# Designing an antibody against a cold-shock domain protein

The target, a CSD domain-containing protein from Sphingomonadales: MSHFGKIKWYNSGKGSGTILPEEGGDALPFRKSDLQQEGQEPKSDQRYSYETSEVDGGKKRAVNLRQQGESQTVEEQARAQQG

The starting antibody Fv: VH: QVQLVQSGAEVKKPGASVKVSCKASGYTFTDVLVHWVRQAPGQGLEWMGYISLKDGKTKYAQNFQDRVTMTRDTSISTAYMELSRLRSDDTAVYYCARDDYDLALDSPAYWGQGTTVTVSS VL: DIVMSQSPSSLSASVGDRVTITCKSSQSLSDNDDLDFEFAWYQQKPGKSPKLLIYWASRRASGVPDRFSGSGSGTDFTLTISSLQPEDFATYYCQQDYDGATFGQGTKLEIK

A model of the two together, with the target as the first chain:
């Protein structure tokens, strides 16, 4: 099942980062190999689709991350136009 | 299941170099960091740096920046750490340790057995 | 570099005791409301390699008994052993990997 979230941070030296689910809940970790779009490094606040995978001990991680096109709410658009 | 096997003990003179190997077995995945950590007799753990097996990128601890070189050969699942211009206070056990891709964990998760390097005149 | 300061440096305790070891980082390891993914605890016995105990500040590694628990966030982290067993006498290290990786100086847990 696909989910959507925004990148919280990504460290290109380690090849790891976290994504904050739009649905709420804790940030989920991911690795460089989980990015489906080679050659692009995630940046904070970029929107990605992802899937969850459960691993050892019930831990959740993000996999199959794909950057989404630009998407704004009306509030976000108004805020971006303010000084 | 994951095993890291390090090369054997070394005895070196001051001014020499040492190269320690760390061979991984039980998997072929290369999206991992391999850390190098040393421990002088009676002392704590000292992180030296890491290398990414996937792309060879390194990060070195500041204290080792000018003397350490980390490399890898992905075809034989082996990482290397070379320390040059050895001093007597480089006498230590040198560990390699791999992170855990499945847990998305960047910290040392699987440790080698350690390699004792003795530097004496 | 991020400095990790452990307290105490050594601790004497008896089997069955509850013990607490603390670790303070020189800067926050959190990124706002995240769990502290960049913090871990290790156990090391004499002559042995270190063993991962706790990752992500609070998750037990595979095979680690539930008497070990980790907590904390930001700059302040705690390892608790709820009822000491004979095999728990060892040296414990905290570690960050937010920027590089650095270890605390260690806490030696000894039999009283």
């Amino acid at each position: 099942m696909s989910h959507f979230g925004k990148i919280k941070w990504y460290n290109s030296g380690k090849g790891s980062g976290t994504i904050l689910p739009e649905e709420g809940g804790d940030a989920l970790p991911f690795r460089k190999s989980d990015l489906q779009q080679e050659g692009q490094e995630p940046k904070s606040d970029q929107r990605y689709s992802y899937e969850t995978s459960e691993v050892d001990g019930g831990k959740k991680r993000a996999v199959n991350l794909r950057q989404q096109g630009e998407s704004q709410t009306v509030e976000e658009q108004a805020r971006a136009q303010q000084g | 299941q994951v095993q890291l096997v390090q090369s054997g003990a070394e005895v070196k003179k001051p001014g020499a170099s040492v190269k320690v190997s760390c061979k991984a077995s039980g998997y072929t995945f290369t999206d991992v960091l391999v850390h190098w950590v040393r421990q002088a007799p009676g002392q704590g753990l000292e992180w030296m740096g890491y290398i990414s097996l996937k792309d060879g990128k390194t990060k070195y601890a500041q204290n080792f920046q000018d003397r350490v070189t980390m490399t890898r050969d992905t075809s034989i699942s082996t990482a290397y750490m070379e320390l040059s211009r050895l001093r007597s206070d480089d006498t230590a056990v040198y560990y390699c340790a791999r992170d855990d891709y499945d847990l998305a964990l960047d910290s040392p998760a699987y440790w080698g057995q350690g390699t004792t390097v003795t530097v004496s005149s | 570099d991020i400095v990790m300061s452990q307290s105490p440096s050594s601790l004497s305790a008896s089997v069955g005791d509850r013990v607490t070891i603390t670790c303070k980082s020189s800067q926050s390891l959190s990124d706002n409301d995240d769990l502290d993914f960049e913090f871990a605890w290790y156990q090391q016995k004499p002559g042995k390699s270190p063993k991962l105990l706790i990752y992500w500040a609070s998750r037990r590694a595979s095979g680690v008994p539930d008497r070990f628990s980790g907590s904390g966030s930001g700059t302040d982290f705690t390892l608790t052993i709820s009822s000491l067993q004979p095999e728990d006498f060892a040296t414990y290290y905290c570690q960050q990997d937010y920027d590089g990786a650095t270890f605390g100086q260690g806490t030696k847990l000894e039999i009283k």

The site spans several target strands, carrying Lys8, Trp9, Thr18, Pro29, Arg31, Val55, Asp56, Lys59 and Arg61, along with Lys14 in a loop and Ser33 in a helix. Numbering runs sequentially along each chain and follows no antibody scheme. All structures and binding outcomes here are computed, not measured. The starting design cannot be placed reliably on the target.

## The heavy-chain loops

Q: Trial 1 changes heavy-chain Asp31 to Ile and Ala104 to Lys. If built, would this variant beat the starting design at binding?

A: Probably not; it is predicted to fall short. Both edits make the loops more positive, which may suit a lysine-rich site poorly, but neither design has a dependable pose to confirm that. The start remains the running best.

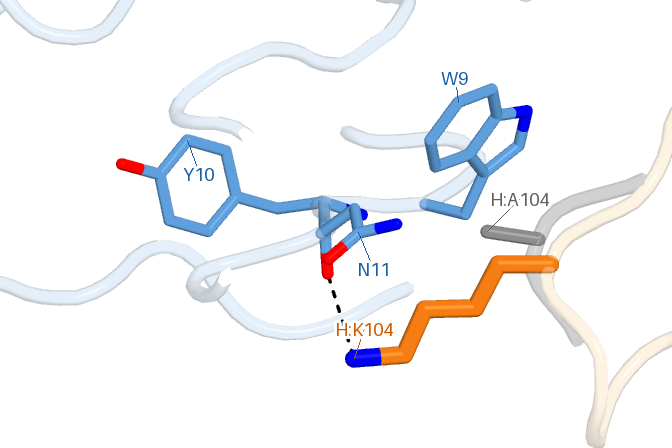
Heavy-chain Ala104 to Lys near target Trp9, Tyr10 and Asn11, with the old binder laid onto the new pose (old side chain gray, new orange, target blue). Each close-up shows one of several predicted models, with close polar atoms joined by dashes; the text follows the consensus of the predictions, so the two can differ.

Q: In trial 2, heavy-chain Asp106 to Gln would impair recognition of the target. True?

A: Not true; predicted recognition stays about steady. A neutral amide replaces an acid in CDR-H3, the placement stays uncertain, and the edit is dropped.

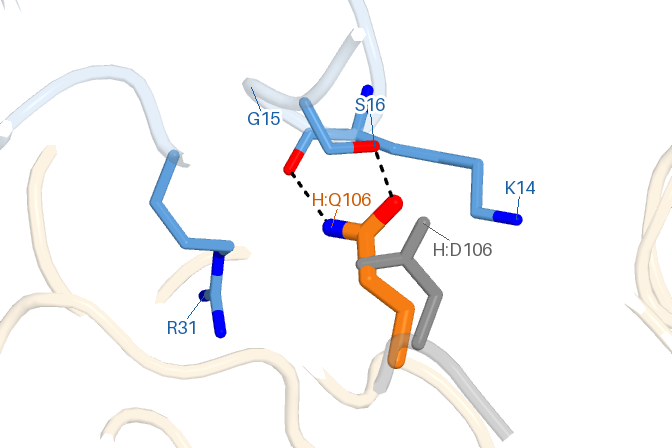
Heavy-chain Asp106 to Gln, with target Lys14, Ser16 and Arg31.

Q: If you tried heavy-chain Tyr50 to Ile, as in trial 3, what would you anticipate?

A: Essentially no change in predicted binding. Trading this CDR-H2 aromatic ring for a branched aliphatic group leaves the pose unresolved, and Tyr50 stays.

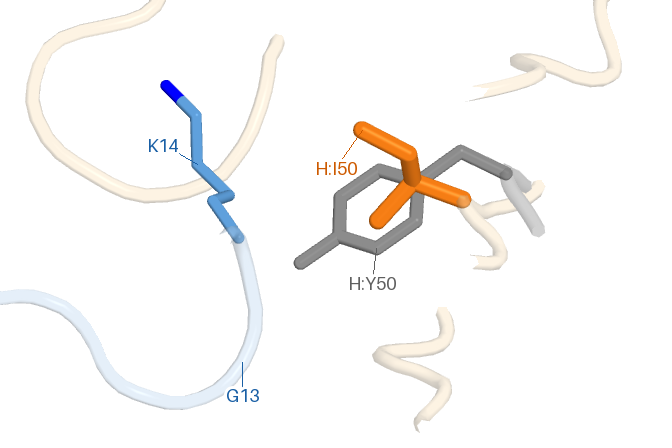
Heavy-chain Tyr50 to Ile, with target Gly13 and Lys14.

## Loops of both chains

Q: Trial 4 combines heavy-chain Asp31 to Gly and Asp106 to Asn with light-chain Asp33 to Gly and Arg59 to Met. What is the impact on binding strength?

A: Predicted strength decreases. Every edit removes a charge, but without a trustworthy pose no contact explains the decline. None is kept.

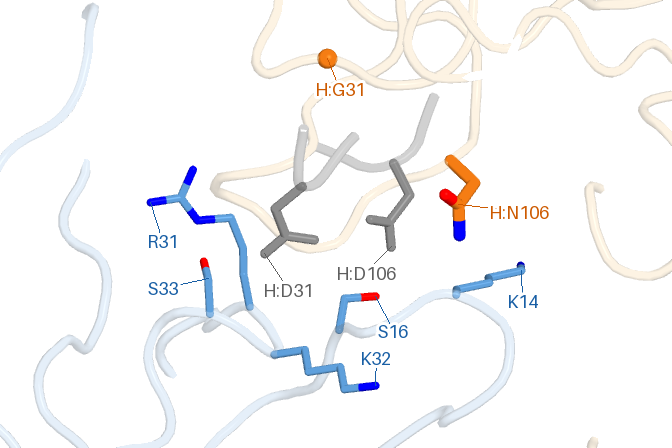
Heavy-chain Asp106 to Asn and Asp31 to Gly, with target Lys14, Arg31 and Lys32.

Q: Does trial 5, heavy-chain Leu33 to Met, give a stronger or weaker candidate?

A: Neither; it is predicted to be about equivalent. This CDR-H1 side chain remains hydrophobic and similar in size, and no clear binding mode emerges. Leu33 stays.

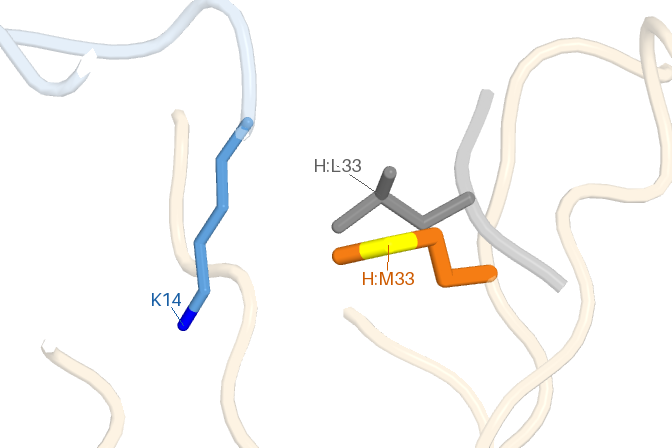
Heavy-chain Leu33 to Met, with target Lys14.

Q: Would light-chain Asp34 to Gln, trial 6, beat the running best?

A: Probably not; the predictions put them about even. Neutralizing this CDR-L1 acid does not settle the antibody's position, so the running best is unchanged.

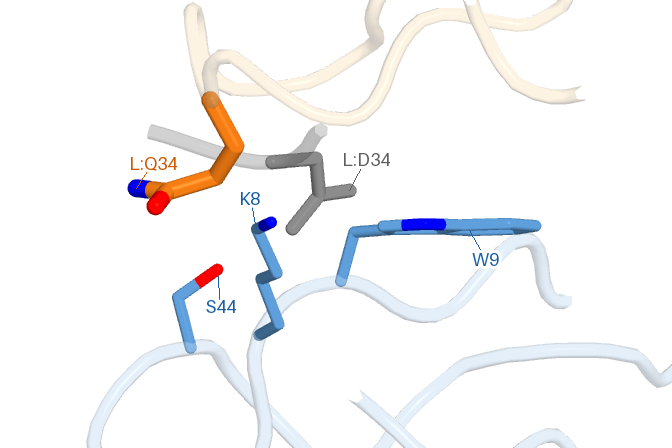
Light-chain Asp34 to Gln near target Lys8, Trp9 and Ser44, with the old binder laid onto the new pose.

## CDR-H3 and the light-chain loops

Q: In trial 7, heavy-chain Tyr101 to Asp with light-chain Ala61 to Leu would impair recognition. True?

A: Not true; recognition is predicted to improve, and a well-defined pose appears. Heavy-chain Asp101 in CDR-H3 lies against target Arg31 and forms a salt bridge with it. It also hydrogen-bonds to target Ser33 and makes a backbone hydrogen bond with target Arg61. Light-chain Leu61 in CDR-L2 only grazes target Asp56. A short acid suits this basic patch, though the edits were not tested separately. Both enter the running best.

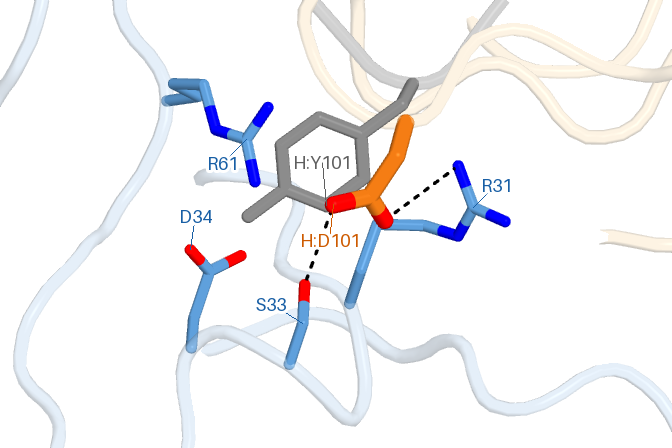
Heavy-chain Tyr101 to Asp, with target Arg31, Ser33 and Arg61.

Q: What would you anticipate from trial 8, light-chain Asp33 to Asn?

A: A decline in predicted binding. Asp33 in CDR-L1 forms a salt bridge with target Lys8, whereas the variant has no reliable pose. Asn keeps nearly the same shape, which suggests that the charge matters here. Asp33 stays.

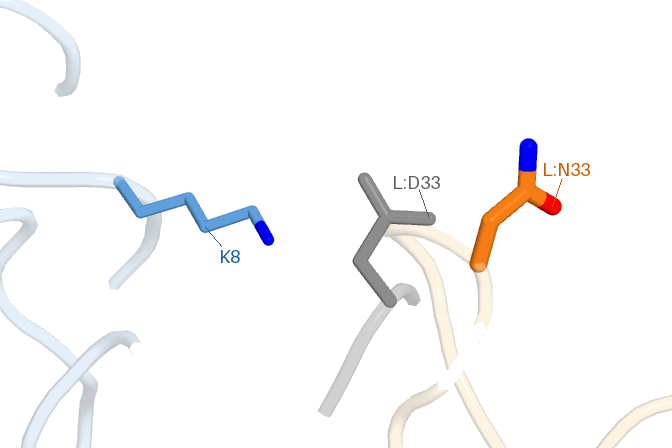
Light-chain Asp33 to Asn near target Lys8, with the variant laid onto the earlier pose.

Q: Trial 9 makes heavy-chain Asp31 to Gly and Asp101 to Ile, plus light-chain Arg59 to Gly and Ser62 to Asp. How does binding strength respond?

A: It is predicted to decrease, and the pose becomes uncertain. Ile cannot reproduce the salt bridge from heavy-chain Asp101 to target Arg31, and Gly removes the light-chain side chain resting on target Lys59. Heavy-chain Asp31 and light-chain Ser62 make only marginal contacts beforehand. Losing Asp101 is a plausible cause, but it is not isolated. All are discarded.

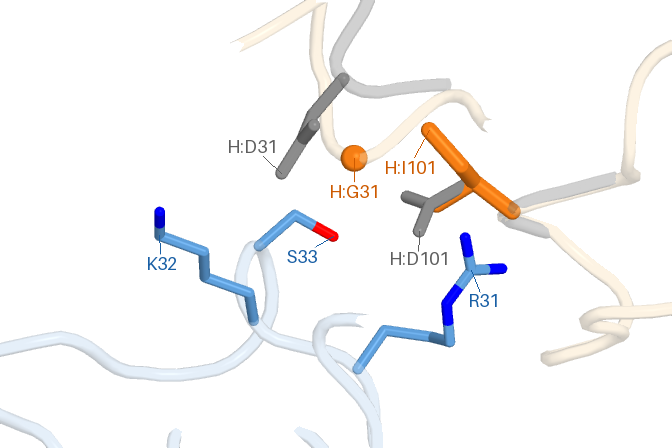
Heavy-chain Asp101 to Ile and Asp31 to Gly near target Arg31, Lys32 and Ser33, with the variant laid onto the earlier pose.

Q: Is trial 10, light-chain Arg59 to Trp, a stronger or weaker candidate?

A: Stronger, the prediction suggests. In CDR-L2, Arg rests against target Lys59, while Trp covers target Gly58 as well. A broad, neutral ring probably suits a lysine neighbor better than another positive charge does. Light-chain Asp34 loses contact with target Thr18, and light-chain Trp56 with target Val55, yet Trp59 is carried forward.

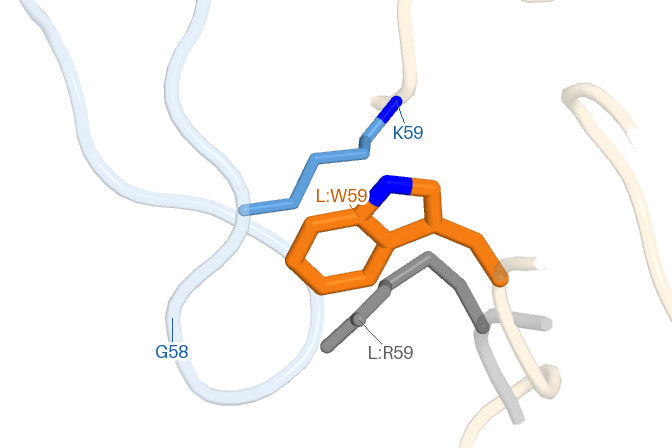
Light-chain Arg59 to Trp, with target Gly58 and Lys59.

Q: If built, would trial 11, heavy-chain Asp106 to Thr, outdo the running best?

A: Most likely yes, according to the prediction. Asp106 has salt bridges with target Lys14 and Arg31 and a hydrogen bond to target Ser16. Thr gives these up, staying against Lys14 and now nestling against Arg31 too. Heavy-chain Asp100 loses its backbone hydrogen bond with target Arg31, but light-chain Asp36 gains packing with target Lys8 and hydrogen bonds to target Trp9 and Thr18. A better fit across the interface may outweigh the local salt bridges. Thr106 is kept.

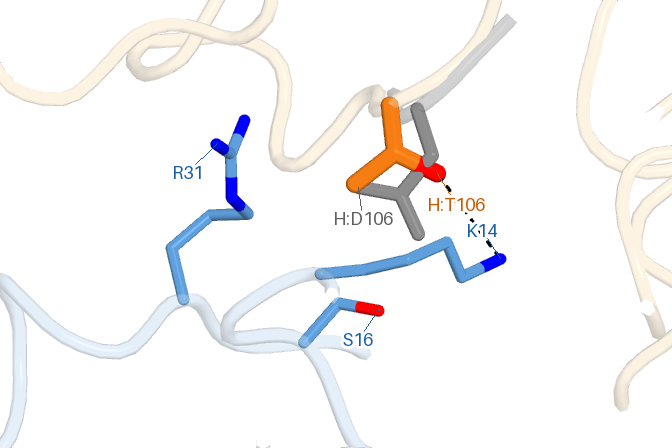
Heavy-chain Asp106 to Thr, with target Lys14, Ser16 and Arg31.

## Around CDR-L1 and CDR-L2

Q: Trial 12 joins heavy-chain Val32 to Asp with light-chain Asp36 to Lys, Trp59 to Tyr and Leu61 to Tyr. Is it true that recognition would suffer?

A: True, predicted recognition is impaired. Light-chain Asp36 forms a salt bridge with target Lys8 and hydrogen-bonds to Trp9 and Thr18; Lys holds no lasting contact, perhaps through charge repulsion. Light-chain Trp59 by now spans target Pro29, Val55 and Lys59, of which Tyr retains only Lys59. Light-chain Tyr61 loses a faint contact with target Asp56, and heavy-chain position 32 skims target Arg31 either way. Nothing is kept.

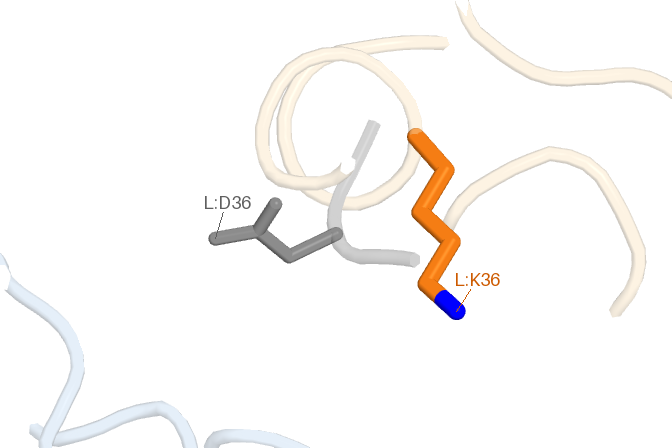
Light-chain Asp36 to Lys, with the old binder laid onto the new pose and no target residue close enough to draw.

Q: What would you expect from trial 13, with only light-chain Asp36 to Lys and Trp59 to Tyr?

A: A decline in modelled binding. Lys36 again finds no steady partner, and the smaller Tyr59 meets target Gly57 and Lys59 but misses Pro29 and Val55. Light-chain Asp34 takes over hydrogen bonds to target Trp9 and Thr18, while light-chain Tyr55 releases target Asp56 and light-chain Trp56 leaves target Trp9. This pair is enough to do harm, though each edit's share is unknown. Both are dropped.

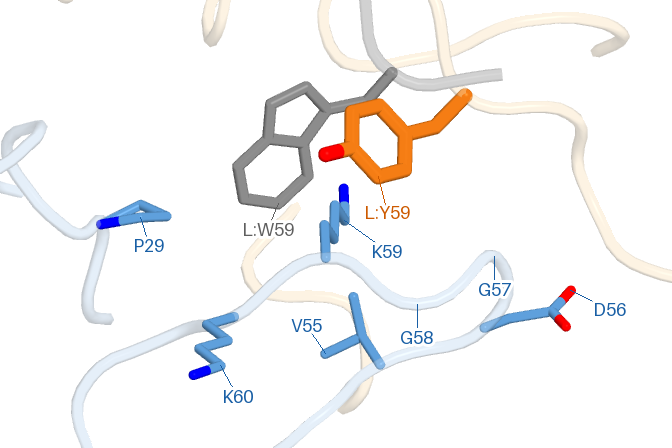
Light-chain Trp59 to Tyr, with target Pro29, Val55, Gly57 and Lys59.

Q: In trial 14, how do light-chain Asp33 to Phe and Leu61 to Tyr affect binding strength?

A: Computed strength decreases. Asp33 now only brushes target Lys8, and Phe presses against it, while Tyr61 loses the slight contact with target Asp56. Heavy-chain Asp101 loses its packing with target Arg31 and its hydrogen bond to target Ser33, and light-chain Asp36 loses packing with target Lys8. New salt bridges, from heavy-chain Asp31 to target Arg31 and heavy-chain Lys57 to target Glu41, apparently do not compensate. Neither edit is kept.

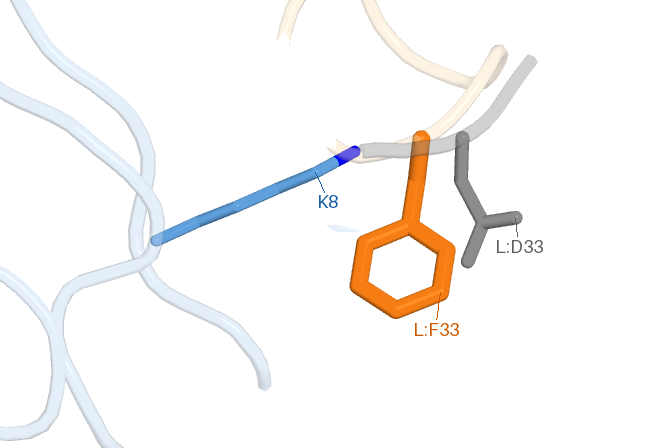
Light-chain Asp33 to Phe, with target Lys8.

## Around CDR-H1 and CDR-H3

Q: Would trial 15, heavy-chain Leu33 to Phe, be stronger or weaker?

A: Weaker, by prediction. Both side chains lean on target Lys14, so the larger ring may act by shifting its neighbors. Heavy-chain Thr106 slips off target Arg31, and light-chain Asp36 loses packing with target Lys8 and its hydrogen bond to Thr18. This comes despite new packing by heavy-chain Leu103 and light-chain Phe37. Leu33 stays.

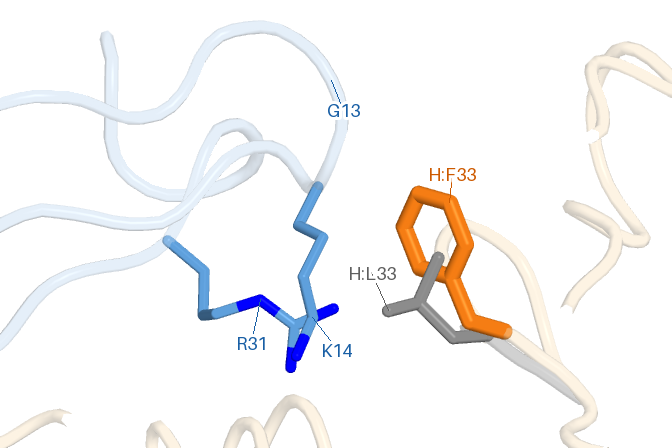
Heavy-chain Leu33 to Phe, with target Gly13, Lys14 and Arg31.

Q: Would heavy-chain Asp102 to Glu, trial 16, beat the running best?

A: Probably not; they are predicted to be about even. Either residue makes a backbone hydrogen bond with target Arg61, which may explain why side-chain length matters little. Light-chain Trp59 loses contact with target Val55, and Asp102 stays.

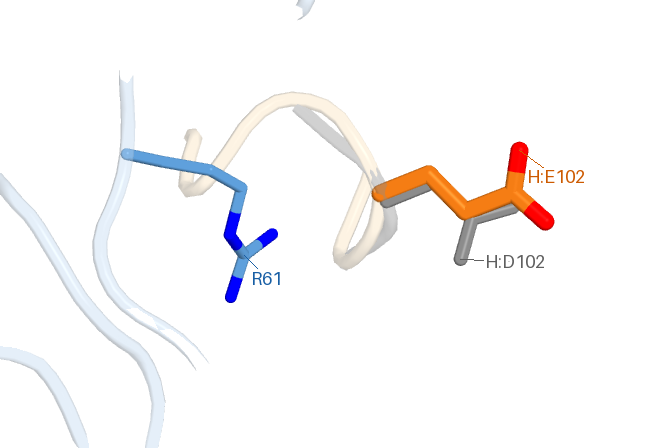
Heavy-chain Asp102 to Glu, with target Arg61.

Q: Trial 17 makes heavy-chain Val32 to Asp, Leu53 to Pro and Leu103 to Arg, plus light-chain Asn32 to Leu. These would impair recognition. True?

A: Not true; predicted recognition improves. Heavy-chain Leu103 rests on target Val55, whereas Arg lies against target Asp56 and forms a salt bridge, matching an acid in a largely basic site. Light-chain Leu32 packs against target Lys8, which Asn hardly reaches, plausibly using the lysine's hydrocarbon stem. Heavy-chain Asp32 and Pro53 make no persistent contact. Light-chain Asp36 gains contact with target Ala27, while heavy-chain Asp31 loses a backbone hydrogen bond with target Arg31. No edit can be credited alone, and all are carried forward.

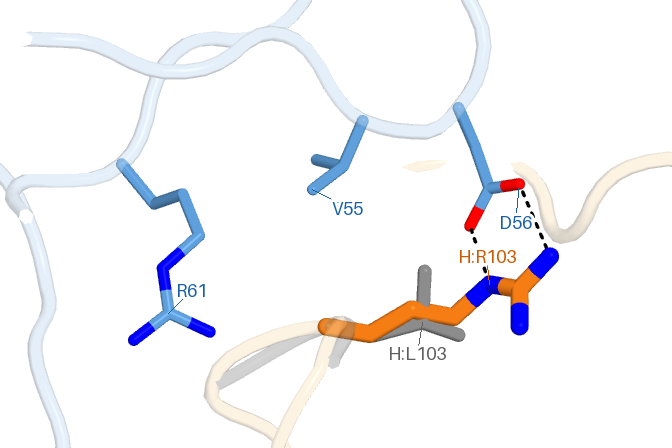
Heavy-chain Leu103 to Arg, with target Val55, Asp56 and Arg61.

## The whole interface

The overall best design comes from trial 17: VH: QVQLVQSGAEVKKPGASVKVSCKASGYTFTDDLVHWVRQAPGQGLEWMGYISPKDGKTKYAQNFQDRVTMTRDTSISTAYMELSRLRSDDTAVYYCARDDDDRALTSPAYWGQGTTVTVSS VL: DIVMSQSPSSLSASVGDRVTITCKSSQSLSDLDDLDFEFAWYQQKPGKSPKLLIYWASWRLSGVPDRFSGSGSGTDFTLTISSLQPEDFATYYCQQDYDGATFGQGTKLEIK

It carries heavy-chain Asp32, Pro53, Asp101, Arg103 and Thr106, with light-chain Leu32, Trp59 and Leu61. It is predicted to bind far better than the start, with a confidently modelled interface.

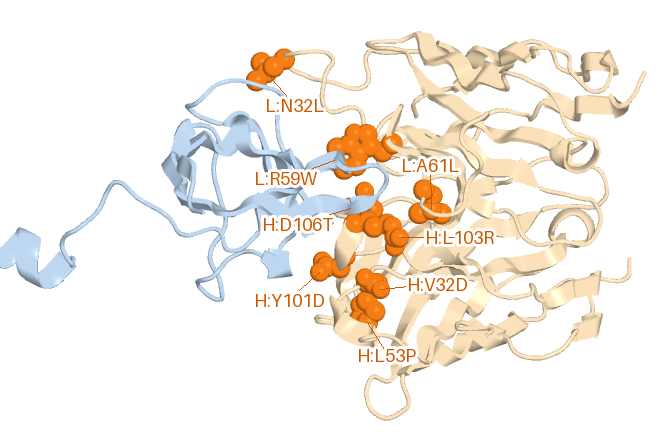
The final complex, with the target pale blue, the binder pale orange and side chains that differ from the start as orange spheres.

The predictions favor acids facing the target's basic residues: heavy-chain Asp99 and Asp101 at target Arg31, light-chain Asp36 at target Lys8, and light-chain Glu38 and Asp97 at target Lys14. Target Asp56 takes the opposite charge, heavy-chain Arg103, and a hydrogen bond from light-chain Tyr55. Several of these positions were never edited alone, so their roles rest mainly on modelled contacts.

They also favor broad rings in CDR-L2, with light-chain Trp56 over target Trp9, Thr18 and Pro29, and light-chain Trp59 over target Pro29, Val55 and Lys59. Beside target Lys14, modest neutral side chains suit heavy-chain positions 33 and 106, so not every available salt bridge is worth having.

The predictions disfavor Phe at heavy-chain 33, removing the acid at light-chain 33, and pairing Lys at light-chain 36 with Tyr at 59. More broadly, they argue against gaining a new contact at the cost of loosening heavy-chain Asp101 or light-chain Asp36.